The target was a DNA-binding transcriptional regulator of the MarR family from Pseudorhizobium flavum, possibly just one domain of it. The site lay mostly on helices near the two ends of the sequence, along with a few adjoining loop residues.

Target sequence: MPDDVRISGPVMLVLSALGATRNGICGNEILLTTGLDSGSLDPVLTQLERDGWVESDWEDIDPSELERPKRRLYALSDLGRSKTEQLLANLFQFAG

The binder was an antibody Fv, which began as: VH: EVKLVESGGDLVKPGGSLKLSCAASGFEFDLSFMSWVRQTPDKRLEWVATINQSGSRTYYPDSVKGRFTISRDNAKNTLYLQIDSLKSEDTAIYFCARVLGILAFDYWGQGTSVTVSS VL: DIVMTQSPATLSVTPGDRVSLSCRASQTVSNFYHWYQQKSHESPRLLIKFDDQLDSGIPSRFSGSGSGSDFTLSINSVEPEDVGVYYCQNMYRGRFTFGGGTKLEIK

Computed backbone of the complex, before any changes:
Amino acid sequence: MPDDVRISGPVMLVLSALGATRNGICGNEILLTTGLDSGSLDPVLTQLERDGWVESDWEDIDPSELERPKRRLYALSDLGRSKTEQLLANLFQFAG
Amino acid sequence: EVKLVESGGDLVKPGGSLKLSCAASGFEFDLSFMSWVRQTPDKRLEWVATINQSGSRTYYPDSVKGRFTISRDNAKNTLYLQIDSLKSEDTAIYFCARVLGILAFDYWGQGTSVTVSS
Amino acid sequence: DIVMTQSPATLSVTPGDRVSLSCRASQTVSNFYHWYQQKSHESPRLLIKFDDQLDSGIPSRFSGSGSGSDFTLSINSVEPEDVGVYYCQNMYRGRFTFGGGTKLEIK
């Protein structure tokens, strides 16, 4: 029945962090924003990327200008943003 | 740095009206659900309104439905609460809050005080 | 509607004590519980989210646990700055409900 559906705490934290920005953010920023550890974050990002809800790519910065390694940036895909909105809308099913 | 600043609280008589404002900065305001939560003099917390990102959907508990109207102006990064037909039980500090995944409130303003007294 | 009952109403402790604050819902719910701390003259602050996840910047002495209708906030070694009121919160069918709060004070 519908009341058995649970949003995993880690999944919801990651979706919330990514949904709050239009720009990609790196894994360390996700950890700081969500309070998750890397052991909890990595499986969530892997599954969300596999399901097409999250996209990732390397920073688009000239390597000669970097003083550090390029970082992997994560963002909600169009599908991920739409699915997140559907999840949130379902939690607000109210008689007026 | 996320910052929420409420204003517009006042002393009003029963049956009166008031409009509260909340100025937001430090985050993508138009990507966040926003809420108003009040704290009554006995220190209890009570949710009173939530609005989605665009303002197209609003949500209220039965205790205030029909009297309270939440709205937002995303161009001005401002959240509003129109409070009509005020009752003595509406006396409270009203907080503006950002909604984390529409389940919790991760940032709160300092609050603005509303007193309803004859 | 869900009624959230917190106990005890007031808890007087000595620094270094391990304490537990209880939150009970009037029925079992499938949604998460969250905890807030409010110090004197301050706004509430998110402390624990989604049952057991510490919010950013919250000290590791705080923890959350529980399931079904019974949830607990624990502080494994109370410090003087922990004085304040603690609220639990749940969202069920789009209604946000807070418990009545537990006041933590130092003897």

Numbering runs sequentially along each chain, and binder residues are labelled heavy or light. All structures and outcomes here were computed rather than measured, so real binding may differ. Each mutant was compared with the parent sequence, meaning the best design up to that point. The starting design had no reliably predicted pose on the target.

Heavy L31→M + light S30→N + light R93→L was expected to weaken binding. These substitutions put a more flexible hydrophobic side chain in CDR-H1, added an amide to CDR-L1 and removed a charge from CDR-L3. Neither version settled into a dependable pose, so no contacts could explain the drop. The parent sequence stayed.

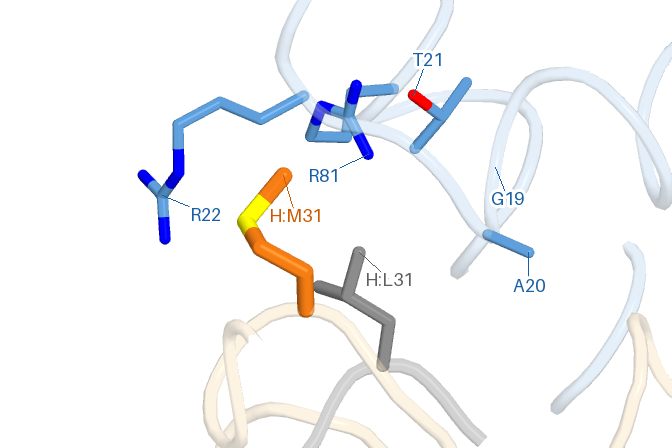
Heavy L31→M near target G19, A20, T21, R22 and R81, with the old side chain in gray, the new one in orange and target residues in blue. The close-ups each come from a single predicted structure, whose polar contacts are dashed; the discussion ignores those that don't recur across predictions.

Carrying heavy Q53→F + light G94→S, the binder was predicted to attach less firmly. CDR-H2 traded a polar amide for an aromatic ring, and CDR-L3 lost a flexible glycine. The placement remained uncertain, leaving the cause unknown, and both substitutions were dropped.

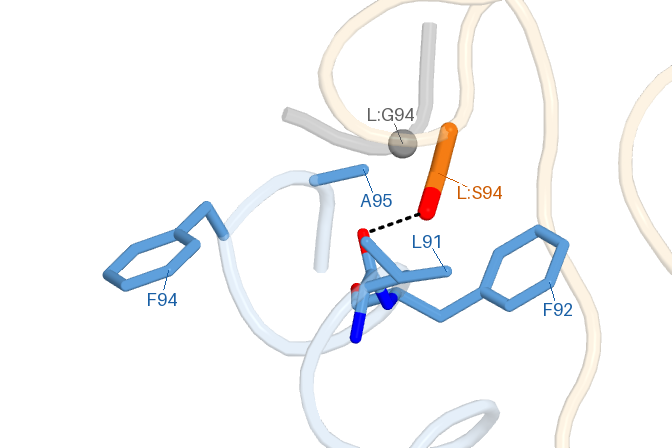
Light G94→S with target L91, F92, F94 and A95.

Following heavy F33→W + light N31→D, the modelled complex showed improved binding. A defined pose emerged, in which heavy W33 in CDR-H1 hydrogen-bonded to target E85 and packed against E85, L88 and F92. Tryptophan offers a broad ring and an NH donor that phenylalanine lacks, a good match for an acid beside hydrophobic residues. Light D31 in CDR-L1 made no lasting contact, so the tryptophan seemed the likelier contributor, although they were not separated. Both were kept.

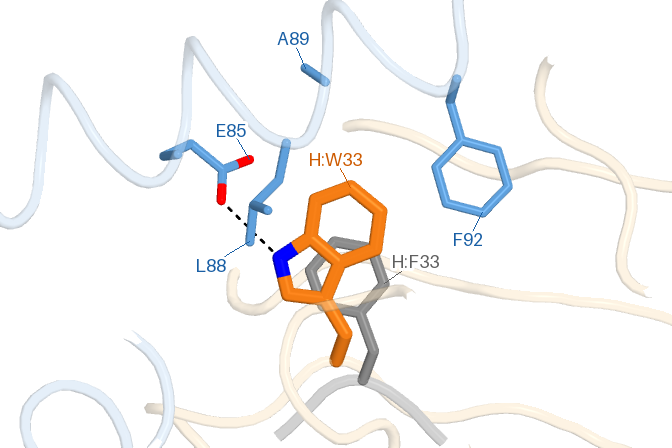
Heavy F33→W with target E85, L88, A89 and F92.

For heavy L100→F + light R95→N, predicted binding was stronger than that of the parent sequence. In CDR-H3, heavy L100 had rested only on target S16, whereas the phenylalanine also reached L13 and T33. Light F50 gained packing on target G9 as well. Light position 95 in CDR-L3 had no stable contact either way. The larger ring plausibly covered more surface, though an indirect effect of losing the arginine could not be excluded. This became the parent sequence.

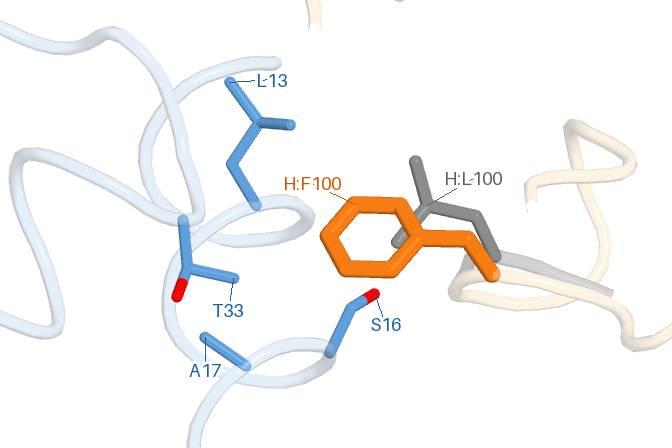
Heavy L100→F with target L13, S16, A17 and T33.

Between the parent sequence and the heavy L31→Y mutant, the better predicted binder was the parent, by a wide margin. Heavy L31 had lain against target T21 and R22, and with tyrosine there the pose could no longer be trusted. A long, rigid ring may have fitted this loop poorly where a compact aliphatic side chain sat comfortably. Leucine stayed.

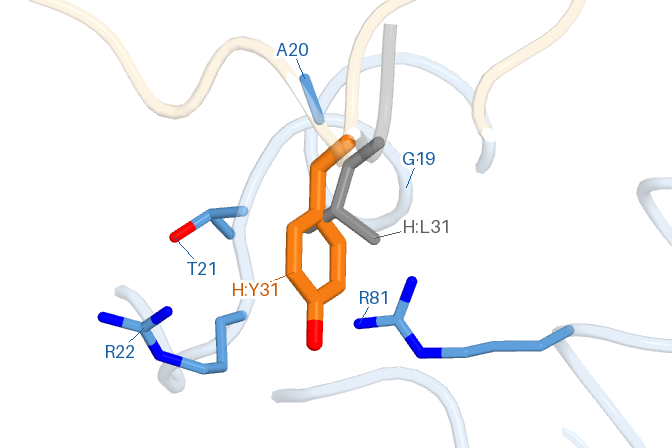
Heavy L31→Y with target G19, A20, T21, R22 and R81.

With light G94→W, the computed interaction was strongly disfavoured. The glycine in CDR-L3 had only grazed target L91 and F92, yet replacing it left the complex without a reliable pose. There may have been no room for tryptophan, or the loop may have needed a backbone shape that glycine adopts easily. The substitution was discarded.

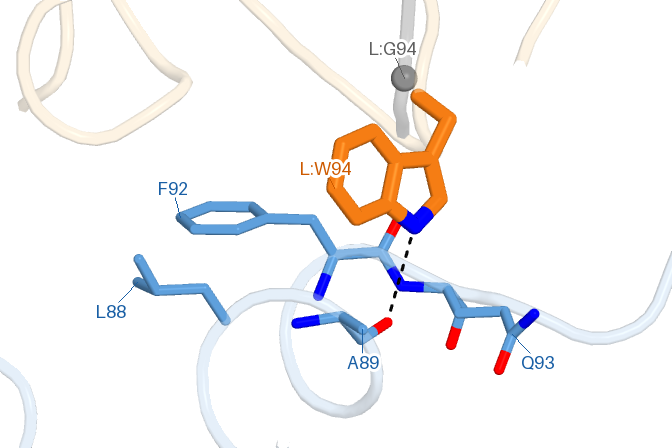
Light G94→W with target L88, A89, F92 and Q93.

Heavy Y59→L + light S56→L was expected to weaken binding. Heavy position 59 in CDR-H2 still packed on target F92, and light position 56 in CDR-L2 went from brushing target L32 to packing on it. Light Q53 also picked up target L13. However, heavy N52 lost its hydrogen bond to target E85, and light F50 came off G9. Those losses, or the missing aromatic ring beside F92, may have outweighed the gains. The parent sequence was retained.

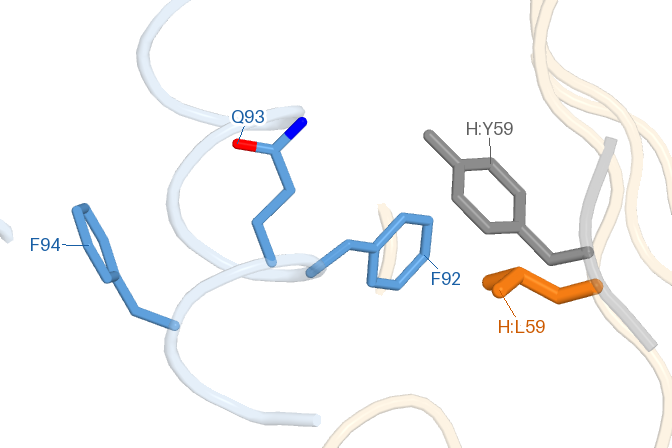
Heavy Y59→L with target F92, Q93 and F94.

Carrying heavy L31→H + light F96→M, the binder was predicted to hold on less firmly. The histidine kept the leucine's contact with target R22 but lost T21, while light position 96 in CDR-L3 packed on target F92 as either residue. This fitted a preference for leucine at heavy 31, though the methionine could have shared the blame. Neither was kept.

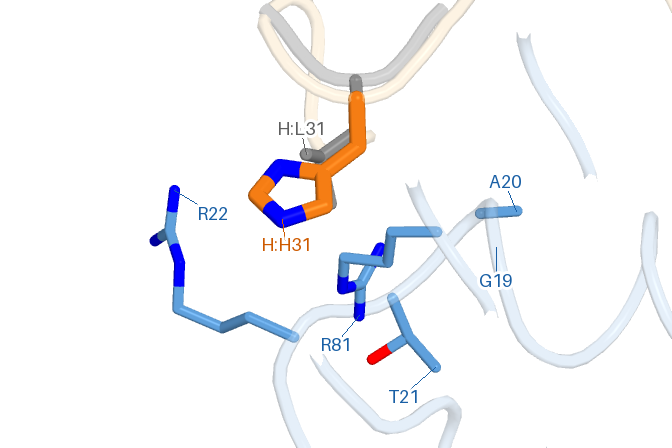
Heavy L31→H with target G19, A20, T21, R22 and R81.

Following light R93→T, the complex showed improved binding in the prediction. The arginine in CDR-L3 had made only glancing contact with target L91, and the threonine lightly touched L91 and F94. So small a difference hardly explained the gain. Possibly a long, charged side chain was a burden beside this hydrophobic surface. Threonine was carried forward.

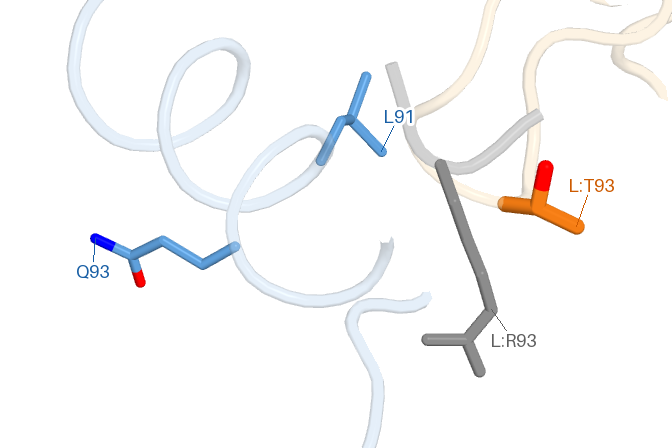
Light R93→T with target L91 and Q93.

For heavy E28→D + heavy W33→Y, computed binding was weaker than that of the parent sequence. In CDR-H1, the aspartate preserved the salt bridge to target R22 and added a hydrogen bond to its backbone. The tyrosine hydrogen-bonded to target E85 and packed on E85, L88 and F92, but missed A89, which the tryptophan had reached. Heavy W47 also lost target F92, and the hydrogen bonds from heavy N52 to target E85 and from the heavy G101 backbone to target S16 disappeared. Suspicion fell mainly on the smaller ring, and the pair was dropped.

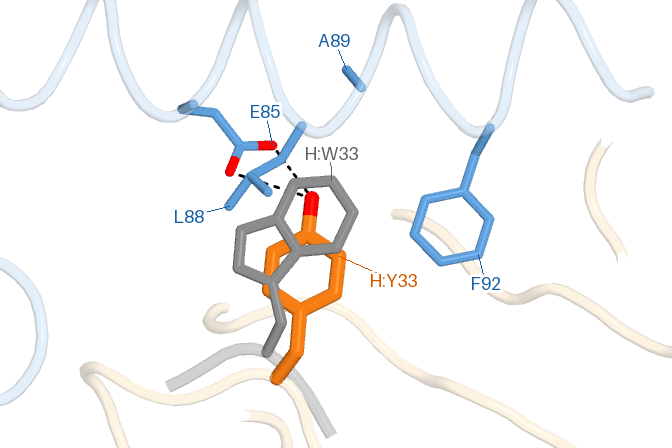
Heavy W33→Y with target E85, L88, A89 and F92.

Of the parent sequence and the heavy Y59→W + light K49→L mutant, the better predicted binder was the mutant. Heavy position 59 continued to pack on target F92. Light K49, a framework residue, had packed on target L13 and T34, while the leucine merely skimmed L13. Elsewhere, heavy L31 gained target R81, heavy I102 gained G9 and light F32 gained L91, whereas heavy T50 lost F92, heavy R57 lost A89 and light F50 lost L13. These mixed changes gave no clear explanation, though removing a charge beside target L13 may have helped. Both substitutions were kept.

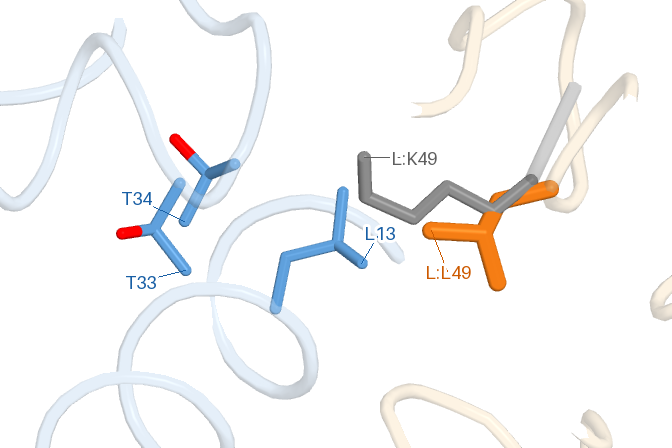
Light K49→L with target L13, T33 and T34.

With light Q53→P, the modelled interaction was essentially unaffected. The glutamine in CDR-L2 had been in loose contact with target L13, T34, G35 and L36, and proline kept none of this. Those peripheral contacts apparently contributed little. The parent sequence stayed as it was.

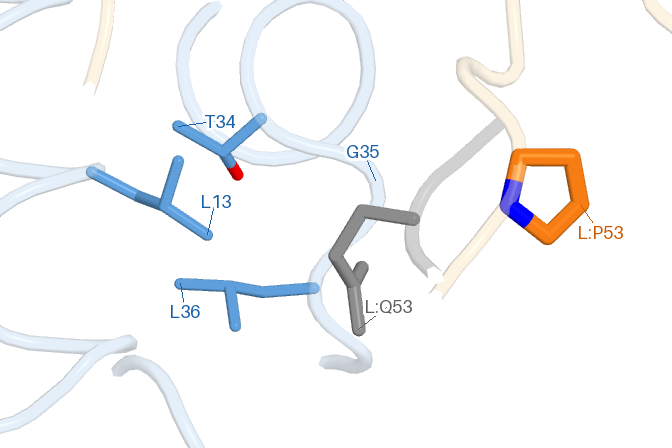
Light Q53→P with target L13, T34, G35 and L36.

Heavy W59→Y + heavy I102→G + heavy L103→G was expected to improve binding. In CDR-H3, heavy I102 had packed on target G9, M12 and L13, and heavy L103 on L88, L91 and F92. The glycines left only faint contacts, with M12 and L91 and with L91 and F92 respectively, and the pose shifted. The restored heavy Y59 now covered target A89 and Q93 as well as F92. Heavy W47 gained target A95, heavy T50 regained F92, and heavy R57 formed a salt bridge with E85. In exchange, heavy L31 left target R81, light Y92 left G96, and light T93 lost a backbone hydrogen bond to A95. Trimming CDR-H3 may have let the other loops seat better, but no substitution could be credited alone. All three were carried forward.

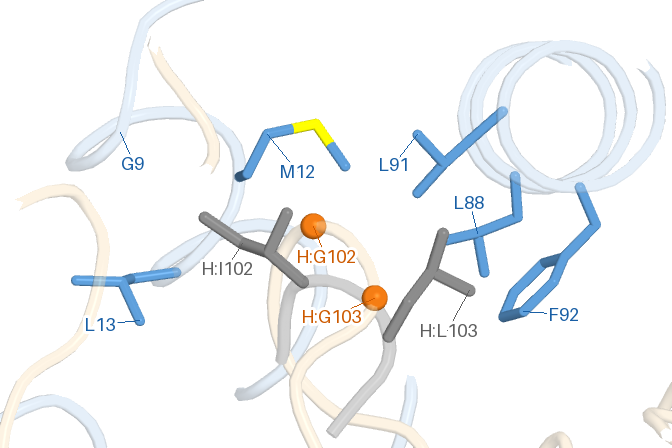
Heavy I102→G + heavy L103→G with target G9, M12, L13, L88, L91 and F92.

Carrying heavy E28→D + heavy Q53→R, the binder was predicted to attach about as firmly as before. This time the aspartate lost the salt bridge to target R22 and only brushed A20, T21 and R22. Heavy Q53 had hydrogen-bonded to target E85, whereas the arginine packed on it and came near the like charge of target R81. Heavy N52 and heavy R57 lost their polar links to target E85 too. The contacts did not explain why this cost so little. With no gain, the parent sequence stood.

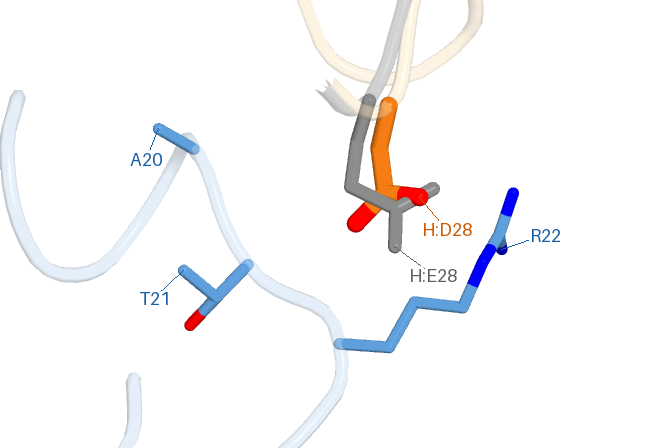
Heavy E28→D with target A20, T21 and R22.

Following heavy W33→Y on its own, the complex showed impaired binding in the model. Tyrosine kept the hydrogen bond to target E85 and the packing on E85, L88 and F92, but again fell short of A89. Heavy R57 lost its salt bridge to target E85, and heavy Y59 lost Q93. A ring with a donor was evidently not enough, and tryptophan's broader shape probably supported its neighbours as well. Tryptophan stayed.

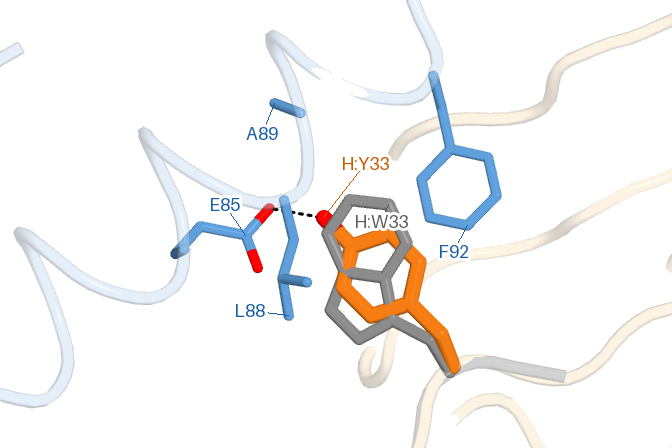
Heavy W33→Y with target E85, L88, A89 and F92.

For heavy W33→Y + heavy G102→M, predicted binding was weaker than that of the parent sequence. The methionine packed on target M12 and L91, which glycine had scarcely reached. The tyrosine once more missed target A89, heavy N52 lost its hydrogen bond to target E85, and heavy R57 lost both its salt bridge to E85 and its packing on A89. The added packing did not rescue the tyrosine, and methionine's own effect remained unclear. Neither was kept.

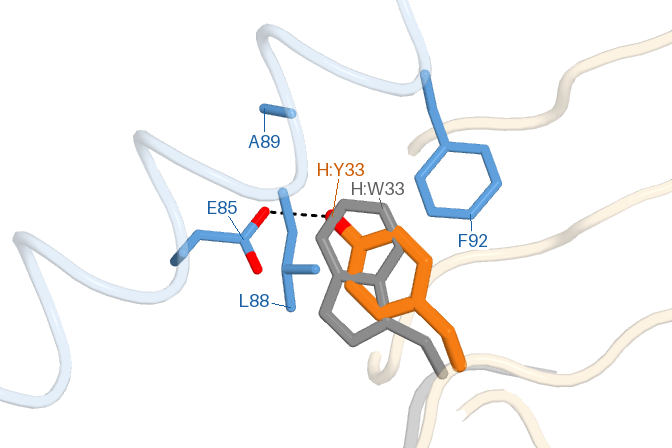
Heavy W33→Y with target E85, L88, A89 and F92.

The best design overall was therefore the mutant that introduced the two CDR-H3 glycines. It had a confidently modelled interface and was predicted to bind far better than the start. It differed from the start by heavy F33→W + L100→F + I102→G + L103→G and light N31→D + K49→L + R93→T + R95→N.

Final sequence: VH: EVKLVESGGDLVKPGGSLKLSCAASGFEFDLSWMSWVRQTPDKRLEWVATINQSGSRTYYPDSVKGRFTISRDNAKNTLYLQIDSLKSEDTAIYFCARVFGGGAFDYWGQGTSVTVSS VL: DIVMTQSPATLSVTPGDRVSLSCRASQTVSDFYHWYQQKSHESPRLLILFDDQLDSGIPSRFSGSGSGSDFTLSINSVEPEDVGVYYCQNMYTGNFTFGGGTKLEIK

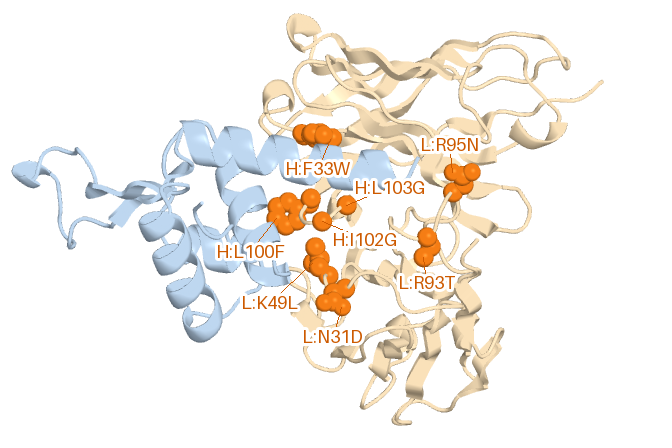
The whole final complex, with the target in pale blue, the binder in pale orange and side chains that differ from the start as orange spheres.

For this target, the predictions favoured hydrophobic cover of the helix carrying target L88, A89, L91 and F92, with polar partners for E85 beside it. Tryptophan at heavy 33 supplied both. Heavy W47, T50, Y59 and V99 and light M91 surrounded target F92, while heavy N52 and Q53 hydrogen-bonded to target E85 and heavy R57 paired with its charge. On the other helix, the favoured design used aromatic rings, with heavy F100 on target L13, S16 and T33, light F50 on G9, M12 and L13, and light F32 bridging M12 and L91. The heavy G101 backbone added a hydrogen bond to target S16. At the loop, the acids heavy E28 and D30 paired with target R22, with heavy L31 packed alongside.

The predictions also favoured threonine over arginine at light 93 and, as part of combined changes, glycines at heavy 102 and 103 and leucine at light 49. The clearest things to avoid were tyrosine at heavy 31, tryptophan at light 94 and shrinking heavy W33 to tyrosine.